The target is an EthD family reductase from Actinomycetota, possibly one domain of the full protein.

Target sequence: MSQYIHLVFSDPPAEVPADEYNAWYDAHVLEILAVDGWEAATRYAVDEVVGADGASRFRFLSLYELSVPPDVAVANLAAAGMGNADSYVDKKDDDAGTLPLPDWFTGIAFGSWNCTQLGDRITT

Starting binder sequence: SEKPRRVFKKLYNLGDKGPIMAFLDKYKDYYNVRLLVHLKDKNGKYPPAIEETVDVSDVTKEEAKEILKEVVKKYQ

This is the structural model for those sequences.
Amino acid sequence: MSQYIHLVFSDPPAEVPADEYNAWYDAHVLEILAVDGWEAATRYAVDEVVGADGASRFRFLSLYELSVPPDVAVANLAAAGMGNADSYVDKKDDDAGTLPLPDWFTGIAFGSWNCTQLGDRITT
Amino acid sequence: SEKPRRVFKKLYNLGDKGPIMAFLDKYKDYYNVRLLVHLKDKNGKYPPAIEETVDVSDVTKEEAKEILKEVVKKYQ
Repeated sequence: MSQYIHLVFSDPPAEVPADEYNAWYDAHVLEILAVDGWEAATRYAVDEVVGADGASRFRFLSLYELSVPPDVAVANLAAAGMGNADSYVDKKDDDAGTLPLPDWFTGIAFGSWNCTQLGDRITT
Repeated sequence: SEKPRRVFKKLYNLGDKGPIMAFLDKYKDYYNVRLLVHLKDKNGKYPPAIEETVDVSDVTKEEAKEILKEVVKKYQ
């Protein structure tokens, strides 16, 4: 596990089947991994948190391992046109350049966080 | 287990068909070429991605990159 990670929580529109969403997202992840400093990705389904906090509003998580500080990684992502949803939509589909966006892309809710490792990984 | 060093990566974007991501990792005595092929089937749906790996020895980094390109051509 890298000492720097970037977390992206997401939730597609209710009408989008989860398998369709995840198939697109798996391809989308590869575009992210092409950016300098973005080294690995793991996708998770986010289960309900049992307890006082209640259910999570995001159903999916992408965890990215970074090889550079998060500020640098995010700047590299922005320079590639993927710094936010509006920039990503502004990228035009063409034969060599970008994956096409699904019709429901702008309806996806996103939340992202940069994280720095606090201590050594503990194992049993 | 031996931890490799990633020495090259490239996204091959086939437009509507989808992406191929290629990695080149340097191990002590060889390079590993690894592809993640996430291309749509005839119905326009993404099937489970294909992972293909090739280990190559006795080559330079630049030679390994050329082998990587040849492996990618299989899917283009």

Nothing here has been measured at the bench: the structures and the effects on binding are all computed predictions.

Mutant 1: L11A, P19L and L35I

What do L11A, P19L and L35I, on three neighboring strands of the binder, do to binding when made together?

Result: They are predicted to weaken binding greatly, so the parent sequence, here the starting design, stays as it is. In the parent, binder L11 lies against the target's L30, E31 and A34, and binder P19 against A27, L30 and L99. L35 has no steady contact with the target. The mutant settles into no dependable modelled position, so its new contacts can't be read. Alanine's smaller side chain may give up greasy contact at position 11, but the trio doesn't show which substitution matters.

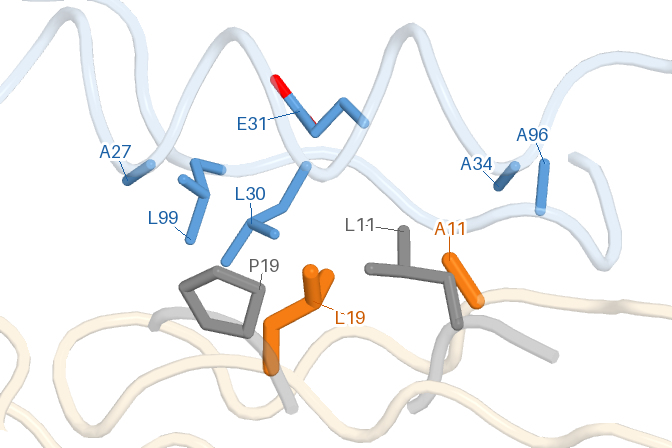
Close-up of P19L and L11A with target residues A27, L30, E31, A34, A96 and L99; the old side chains are gray, the new ones orange and the target's residues blue. Throughout, dashed lines are the polar contacts of just the one model drawn; the text counts only contacts that most of the models share.

Mutant 2: P19L

Would P19L, on the binder's second strand, leave the binder binding the target any differently from the parent sequence?

Result: Yes, far more weakly, by prediction, and the parent sequence is kept. P19 touches the target's A27, L30 and L99, all nonpolar. Leucine is nonpolar too, so a clash of polarity can't be the reason. A plausible inference is that the larger, more flexible side chain doesn't fit the space proline fills in this parent. No trustworthy placement of the mutant is available to confirm it.

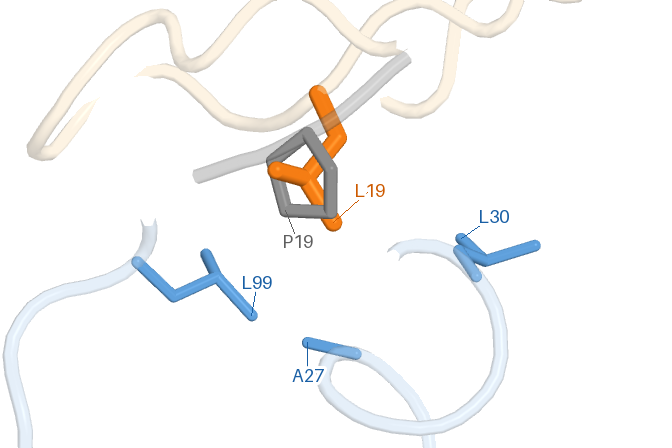
Close-up of P19L with target residues A27, L30 and L99.

Mutant 3: P19W, L36F and Y46L

Are P19W, L36F and Y46L, on strands two, three and four, gain-of-affinity substitutions when combined?

Result: No, the mutant is predicted to lose a great deal of affinity, and the parent sequence carries on. Before the change, P19 meets the target's A27, L30 and L99, L36 meets L30, and Y46 meets A23, W24 and A27. The model can't say with confidence where these three new side chains land. Tryptophan is much bulkier than proline, so crowding at position 19 is one possible cause, though the other two substitutions may share the blame.

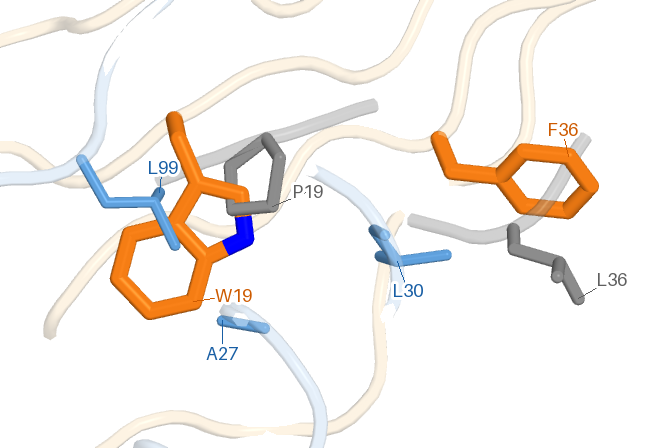
Close-up of P19W and L36F with target residues A27, L30 and L99.

Mutant 4: K9L, L11I and N13P

What do K9L, L11I and N13P, all on the binder's first strand, do to binding?

Result: They are expected to weaken it severely, and the parent sequence is unchanged. The side chain of binder K9 hydrogen-bonds to the target's backbone at L33, V35 and W38, and that of N13 does so at G97. Neither leucine nor proline has a side chain that can hydrogen-bond, so losing this polar grip is a likely reason. L11I changes only the shape of a greasy residue, and its share can't be separated out.

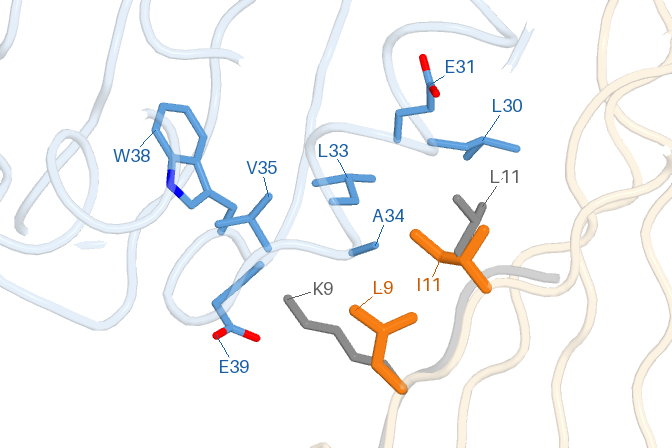
Close-up of K9L and L11I, with the variant laid onto the earlier design's pose, beside target residues L30, E31, L33, A34, V35, W38 and E39.

Mutant 5: L11A

Would L11A alone, in the first strand, leave the binder binding the target any differently from the parent sequence?

Result: Yes, much more weakly, according to the prediction, and the parent sequence keeps its leucine. L11 covers the target's L30 and A34 and also touches E31. Alanine keeps the nonpolar character but removes most of the bulk, so the probable cost in this parent is lost greasy contact. The modelled complex is too uncertain to show what alanine touches instead.

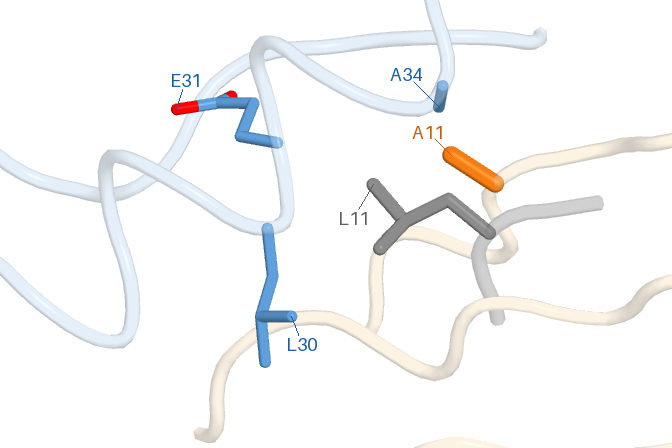
Close-up of L11A with target residues L30, E31 and A34.

Mutant 6: K9V, L14M and D16V

Are K9V and L14M, on the first strand, and D16V, in the loop after it, gain-of-affinity substitutions as a group?

Result: No, affinity is predicted to drop sharply, and the parent sequence stands. K9 again stands out, with its hydrogen bonds to the target's backbone at L33, V35 and W38 and its contact with A34. L14 has no steady contact, and D16 only grazes the target's P100. Valine can offer neither lysine's charge nor its hydrogen bonds, which probably hurts, but the group leaves the blame undivided.

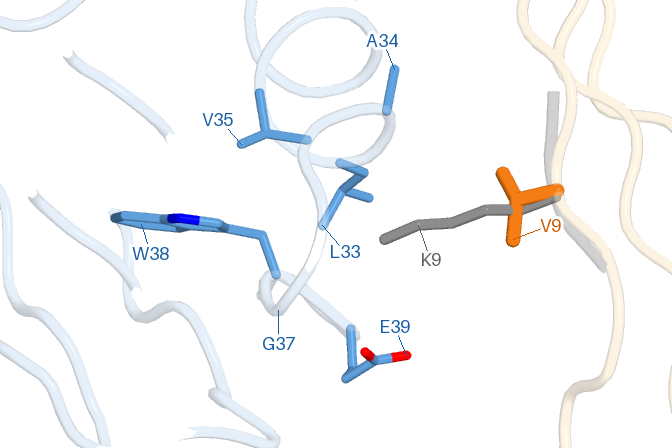
Close-up of K9V, with the variant laid onto the earlier design's pose, beside target residues L33, A34, V35, G37, W38 and E39.

Mutant 7: N13Y, G15T and Y46T

What do N13Y and G15T, on the first strand, and Y46T, on the fourth, do to binding?

Result: They are predicted to weaken binding by a wide margin, so the parent sequence is retained. N13 hydrogen-bonds through its side chain to the target's backbone at G97 and rests against L99. G15 makes only slight contact with L99 and P100, while Y46 lies on A23, W24 and A27. All three side chains change size, so poor fit is a reasonable inference, but no single substitution can be held responsible.

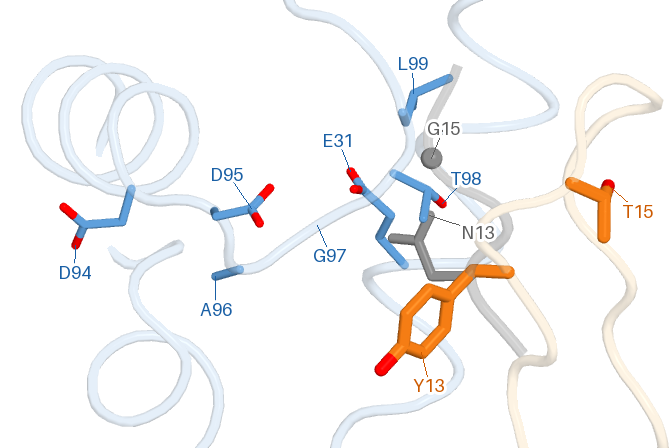
Close-up of N13Y and G15T with target residues E31, D94, D95, A96, G97, T98 and L99.

Mutant 8: L14Q

Would L14Q, on the first strand, leave the binder binding the target any differently from the parent sequence?

Result: Yes, more weakly, by prediction, though the drop is less drastic than those before it. The parent sequence is kept. L14 has no steady contact with the target, so interface contacts don't explain the loss. Glutamine is polar where leucine is greasy, and the change may disturb the binder's own packing; that remains an inference.

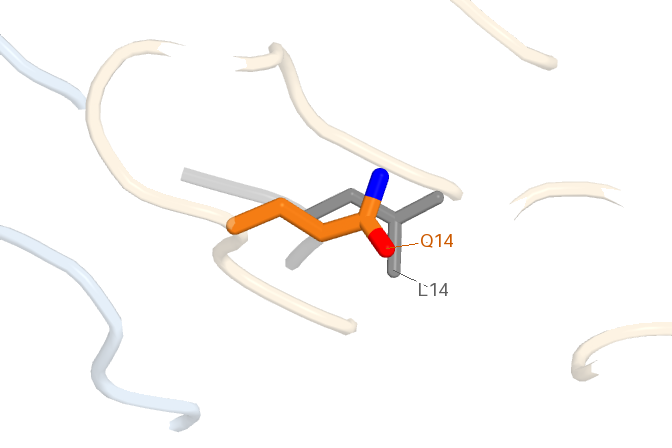
Close-up of L14Q, with no target residue close enough to be drawn.

Mutant 9: K9Y

Is K9Y, a single change on the first strand, a gain-of-affinity substitution?

Result: No, it is predicted to reduce affinity greatly, and lysine stays in the parent sequence. K9 hydrogen-bonds to the target's backbone at L33, V35 and W38 and lies against A34. Tyrosine can still hydrogen-bond, but it is aromatic and lacks lysine's positive charge. The likely lesson is that polarity alone doesn't replace lysine here.

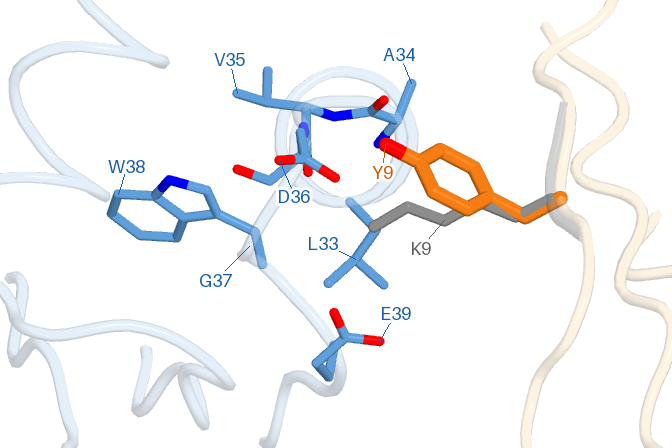
Close-up of K9Y, with the variant laid onto the earlier design's pose, beside target residues L33, A34, V35, D36, G37, W38 and E39.

Mutant 10: H38I

What does H38I, on the binder's third strand, do to binding?

Result: It is predicted to strengthen binding, and I38 joins the parent sequence. H38 touches the target's D26 and A27; I38 keeps both and adds L30. Isoleucine is greasier than histidine, so it probably suits the nonpolar pair A27 and L30 better.

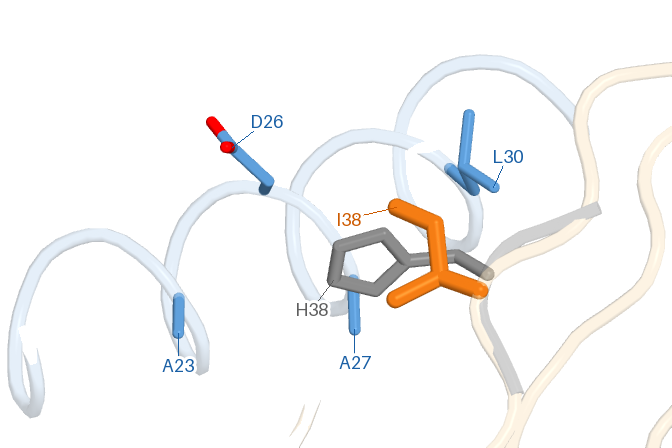
Close-up of H38I with target residues A23, D26, A27 and L30.

Mutant 11: P19L, M21I and A49V

With I38 in place, would P19L and M21I, on strand two, and A49V, on strand four, leave the binder binding the target any differently from the parent sequence?

Result: Yes, far more weakly, the model predicts, and the parent sequence is unchanged. P19 meets the target's A27, L30 and L99, while M21 meets L30, L33 and A34. A49 has no steady contact. Every replacement is nonpolar, so lost greasiness is an unlikely cause; altered shape is more plausible, but the group can't show where.

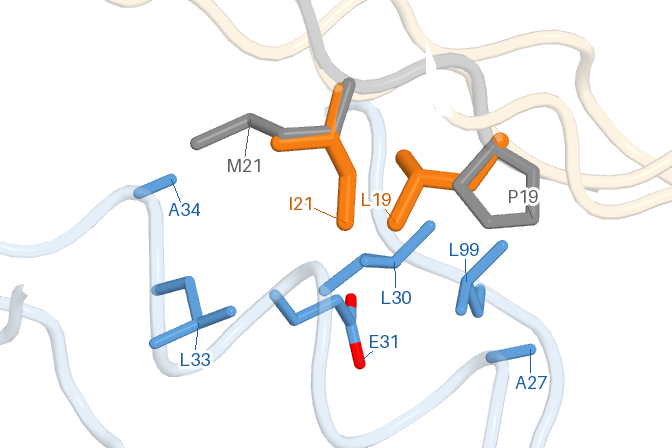
Close-up of P19L and M21I, with the variant laid onto the earlier design's pose, beside target residues A27, L30, E31, L33, A34 and L99.

Mutant 12: M21I, L35I and K45Y

Are M21I, L35I and K45Y, on strands two, three and four, gain-of-affinity substitutions together?

Result: No, the prediction is a large loss of affinity, and the parent sequence goes forward as before. Only M21 has steady target contacts in the parent, with L30, L33 and A34. Isoleucine is branched where methionine is long and flexible, so fit may suffer there. L35I and K45Y could also contribute.

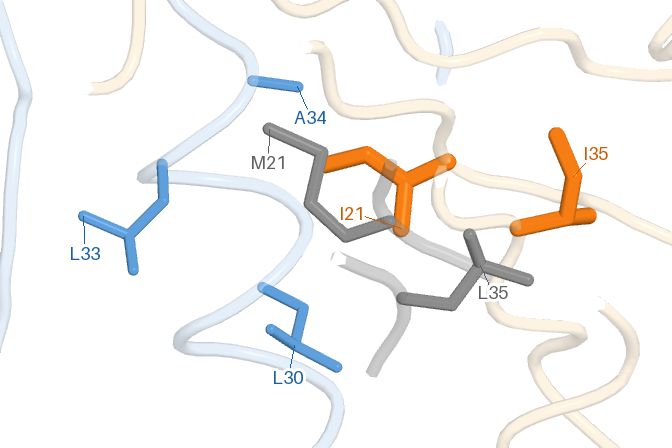
Close-up of M21I and L35I with target residues L30, L33 and A34.

Mutant 13: K28D, P48L and V56L

What do K28D, in a loop, and P48L and V56L, on the fourth strand, do to binding?

Result: They are predicted to weaken it heavily, and the parent sequence is kept. None of the three original residues holds a steady contact with the target, so the contacts offer no explanation. K28D does reverse a charge, which may matter to the binder itself, but nothing here isolates it.

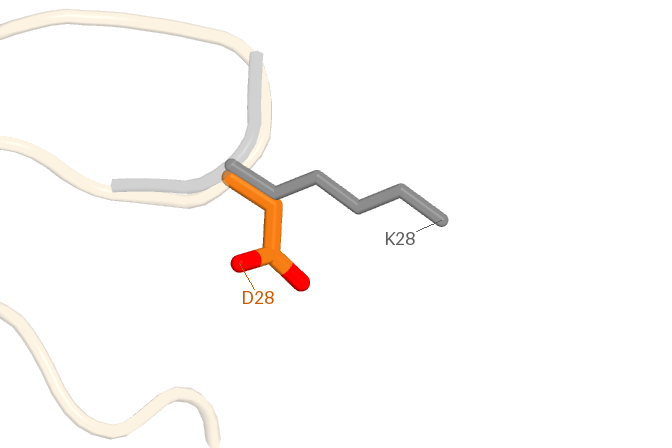
Close-up of K28D, with the variant laid onto the earlier design's pose and no target residue close enough to be drawn.

Mutant 14: M21I

Would M21I by itself, on the second strand, leave the binder binding the target any differently from the parent sequence?

Result: Yes, much more weakly, by prediction, so methionine remains. M21 touches the target's L30, L33 and A34. Both side chains are greasy, which leaves shape as the likelier issue: isoleucine is shorter and may not fill the same space in this parent.

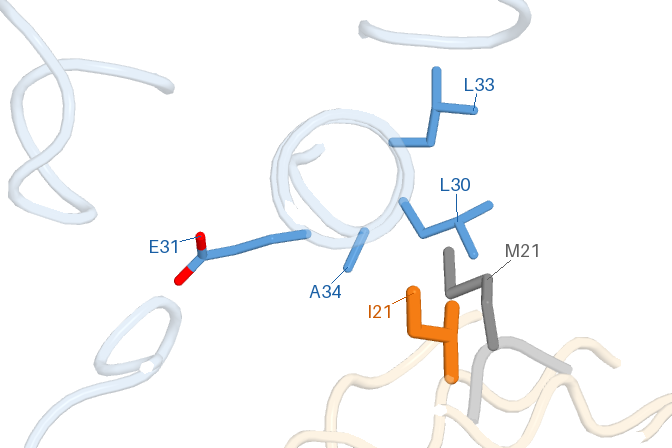
Close-up of M21I with target residues L30, E31, L33 and A34.

Mutant 15: L11A, P19L and M21I

Are L11A, P19L and M21I, spread over the first two strands, gain-of-affinity substitutions when made together?

Result: Yes, affinity is predicted to improve greatly, and all three enter the parent sequence. A11 now touches the target's G97 in place of L30, E31 and A34. L19 trades A27 and L30 for E31, G97 and T98 while keeping L99, and I21 keeps L30 and A34 but loses L33. Binder I38 and Y46 both gain L99, while I38 gives up D26 and R6 loses its hydrogen bond to the backbone of E39. Each substitution fails alone, so the benefit seems to belong to the combination; perhaps the smaller A11 makes room for a shifted fit.

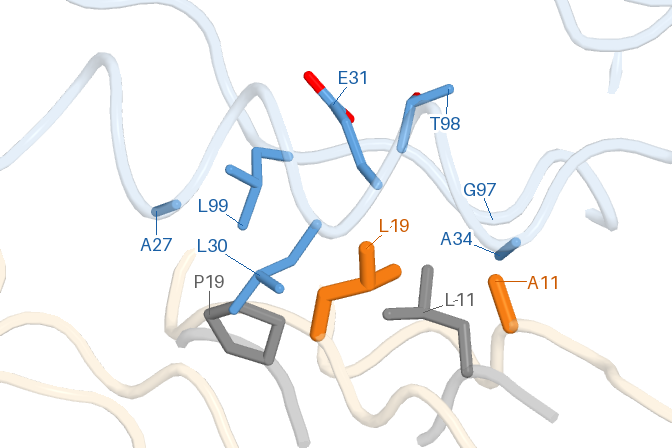
Close-up of P19L and L11A with target residues A27, L30, E31, A34, G97, T98 and L99.

Mutant 16: K45Y, P47K and A49L

What do K45Y, P47K and A49L, all on the fourth strand, do to binding?

Result: They are predicted to strengthen it, and the parent sequence takes up all three. K45 touches the target's E20; Y45 keeps that contact and adds A23, plausibly through its broad aromatic ring. K47 has no steady contact, like P47 before it, and L49 loses a faint touch on L30. Elsewhere, K9 gains a salt bridge with E39, Y46 gains P100 and P48 gains L30, while L36 loses L30, I38 loses A27 and Y46 loses W24. The gain can't be assigned to one substitution.

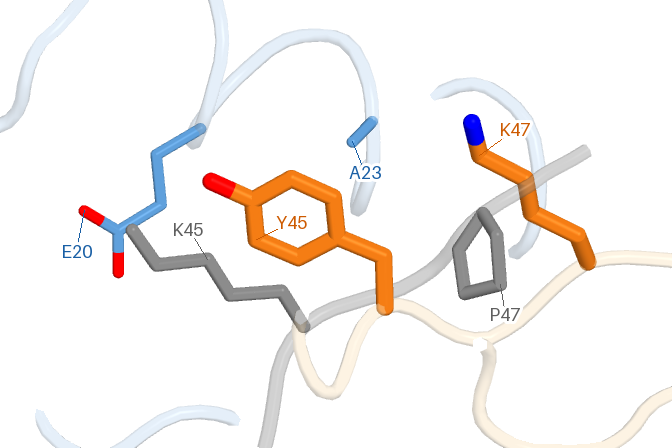
Close-up of K45Y and P47K with target residues E20 and A23.

The best design overall is this last mutant, predicted to bind far more strongly than the starting design. It carries L11A, P19L, M21I, H38I, K45Y, P47K and A49L.

Final binder sequence: SEKPRRVFKKAYNLGDKGLIIAFLDKYKDYYNVRLLVILKDKNGYYKPLIEETVDVSDVTKEEAKEILKEVVKKYQ

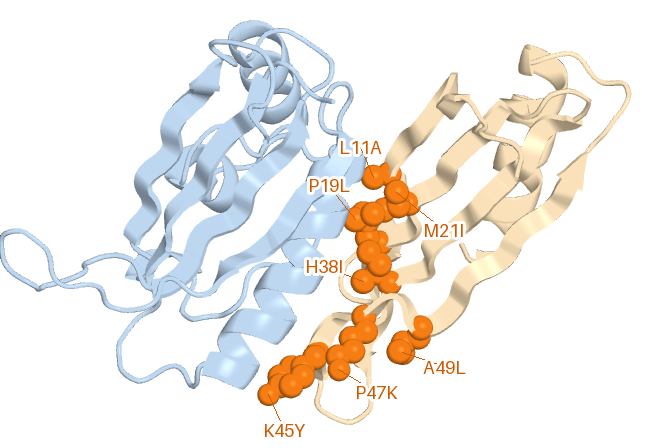
The whole final complex, with the target pale blue, the binder pale orange and the side chains that differ from the start shown as orange spheres.

What this target wants from a binder

The predictions favor a lysine at binder position 9, where it can hydrogen-bond to the target's backbone at L33, V35 and W38 and pair its charge with E39. Tyrosine fails there alone, and leucine and valine fail in groups. Asparagine at 13 also looks worth keeping for its hydrogen bond to the target's loop, now at A96, though its replacements were tried only in company.

Around the target's L30, A34 and L99, the predictions favor nonpolar side chains whose shapes work together. Isoleucine at 38 helps by itself. Alanine at 11, leucine at 19 and isoleucine at 21 help as a set, yet each is predicted to be harmful alone, so they are best judged together.

On the fourth strand, tyrosine at 45 can reach E20 and A23, but it appears in both a failing and a succeeding group. Tyrosine at 46 is best kept, with the caution that its replacements were never tested alone. Avoid polar glutamine at 14 even though that position doesn't touch the target, and treat changes at 28, 48 and 56 with care, since together they cost much predicted binding for reasons the contacts don't reveal.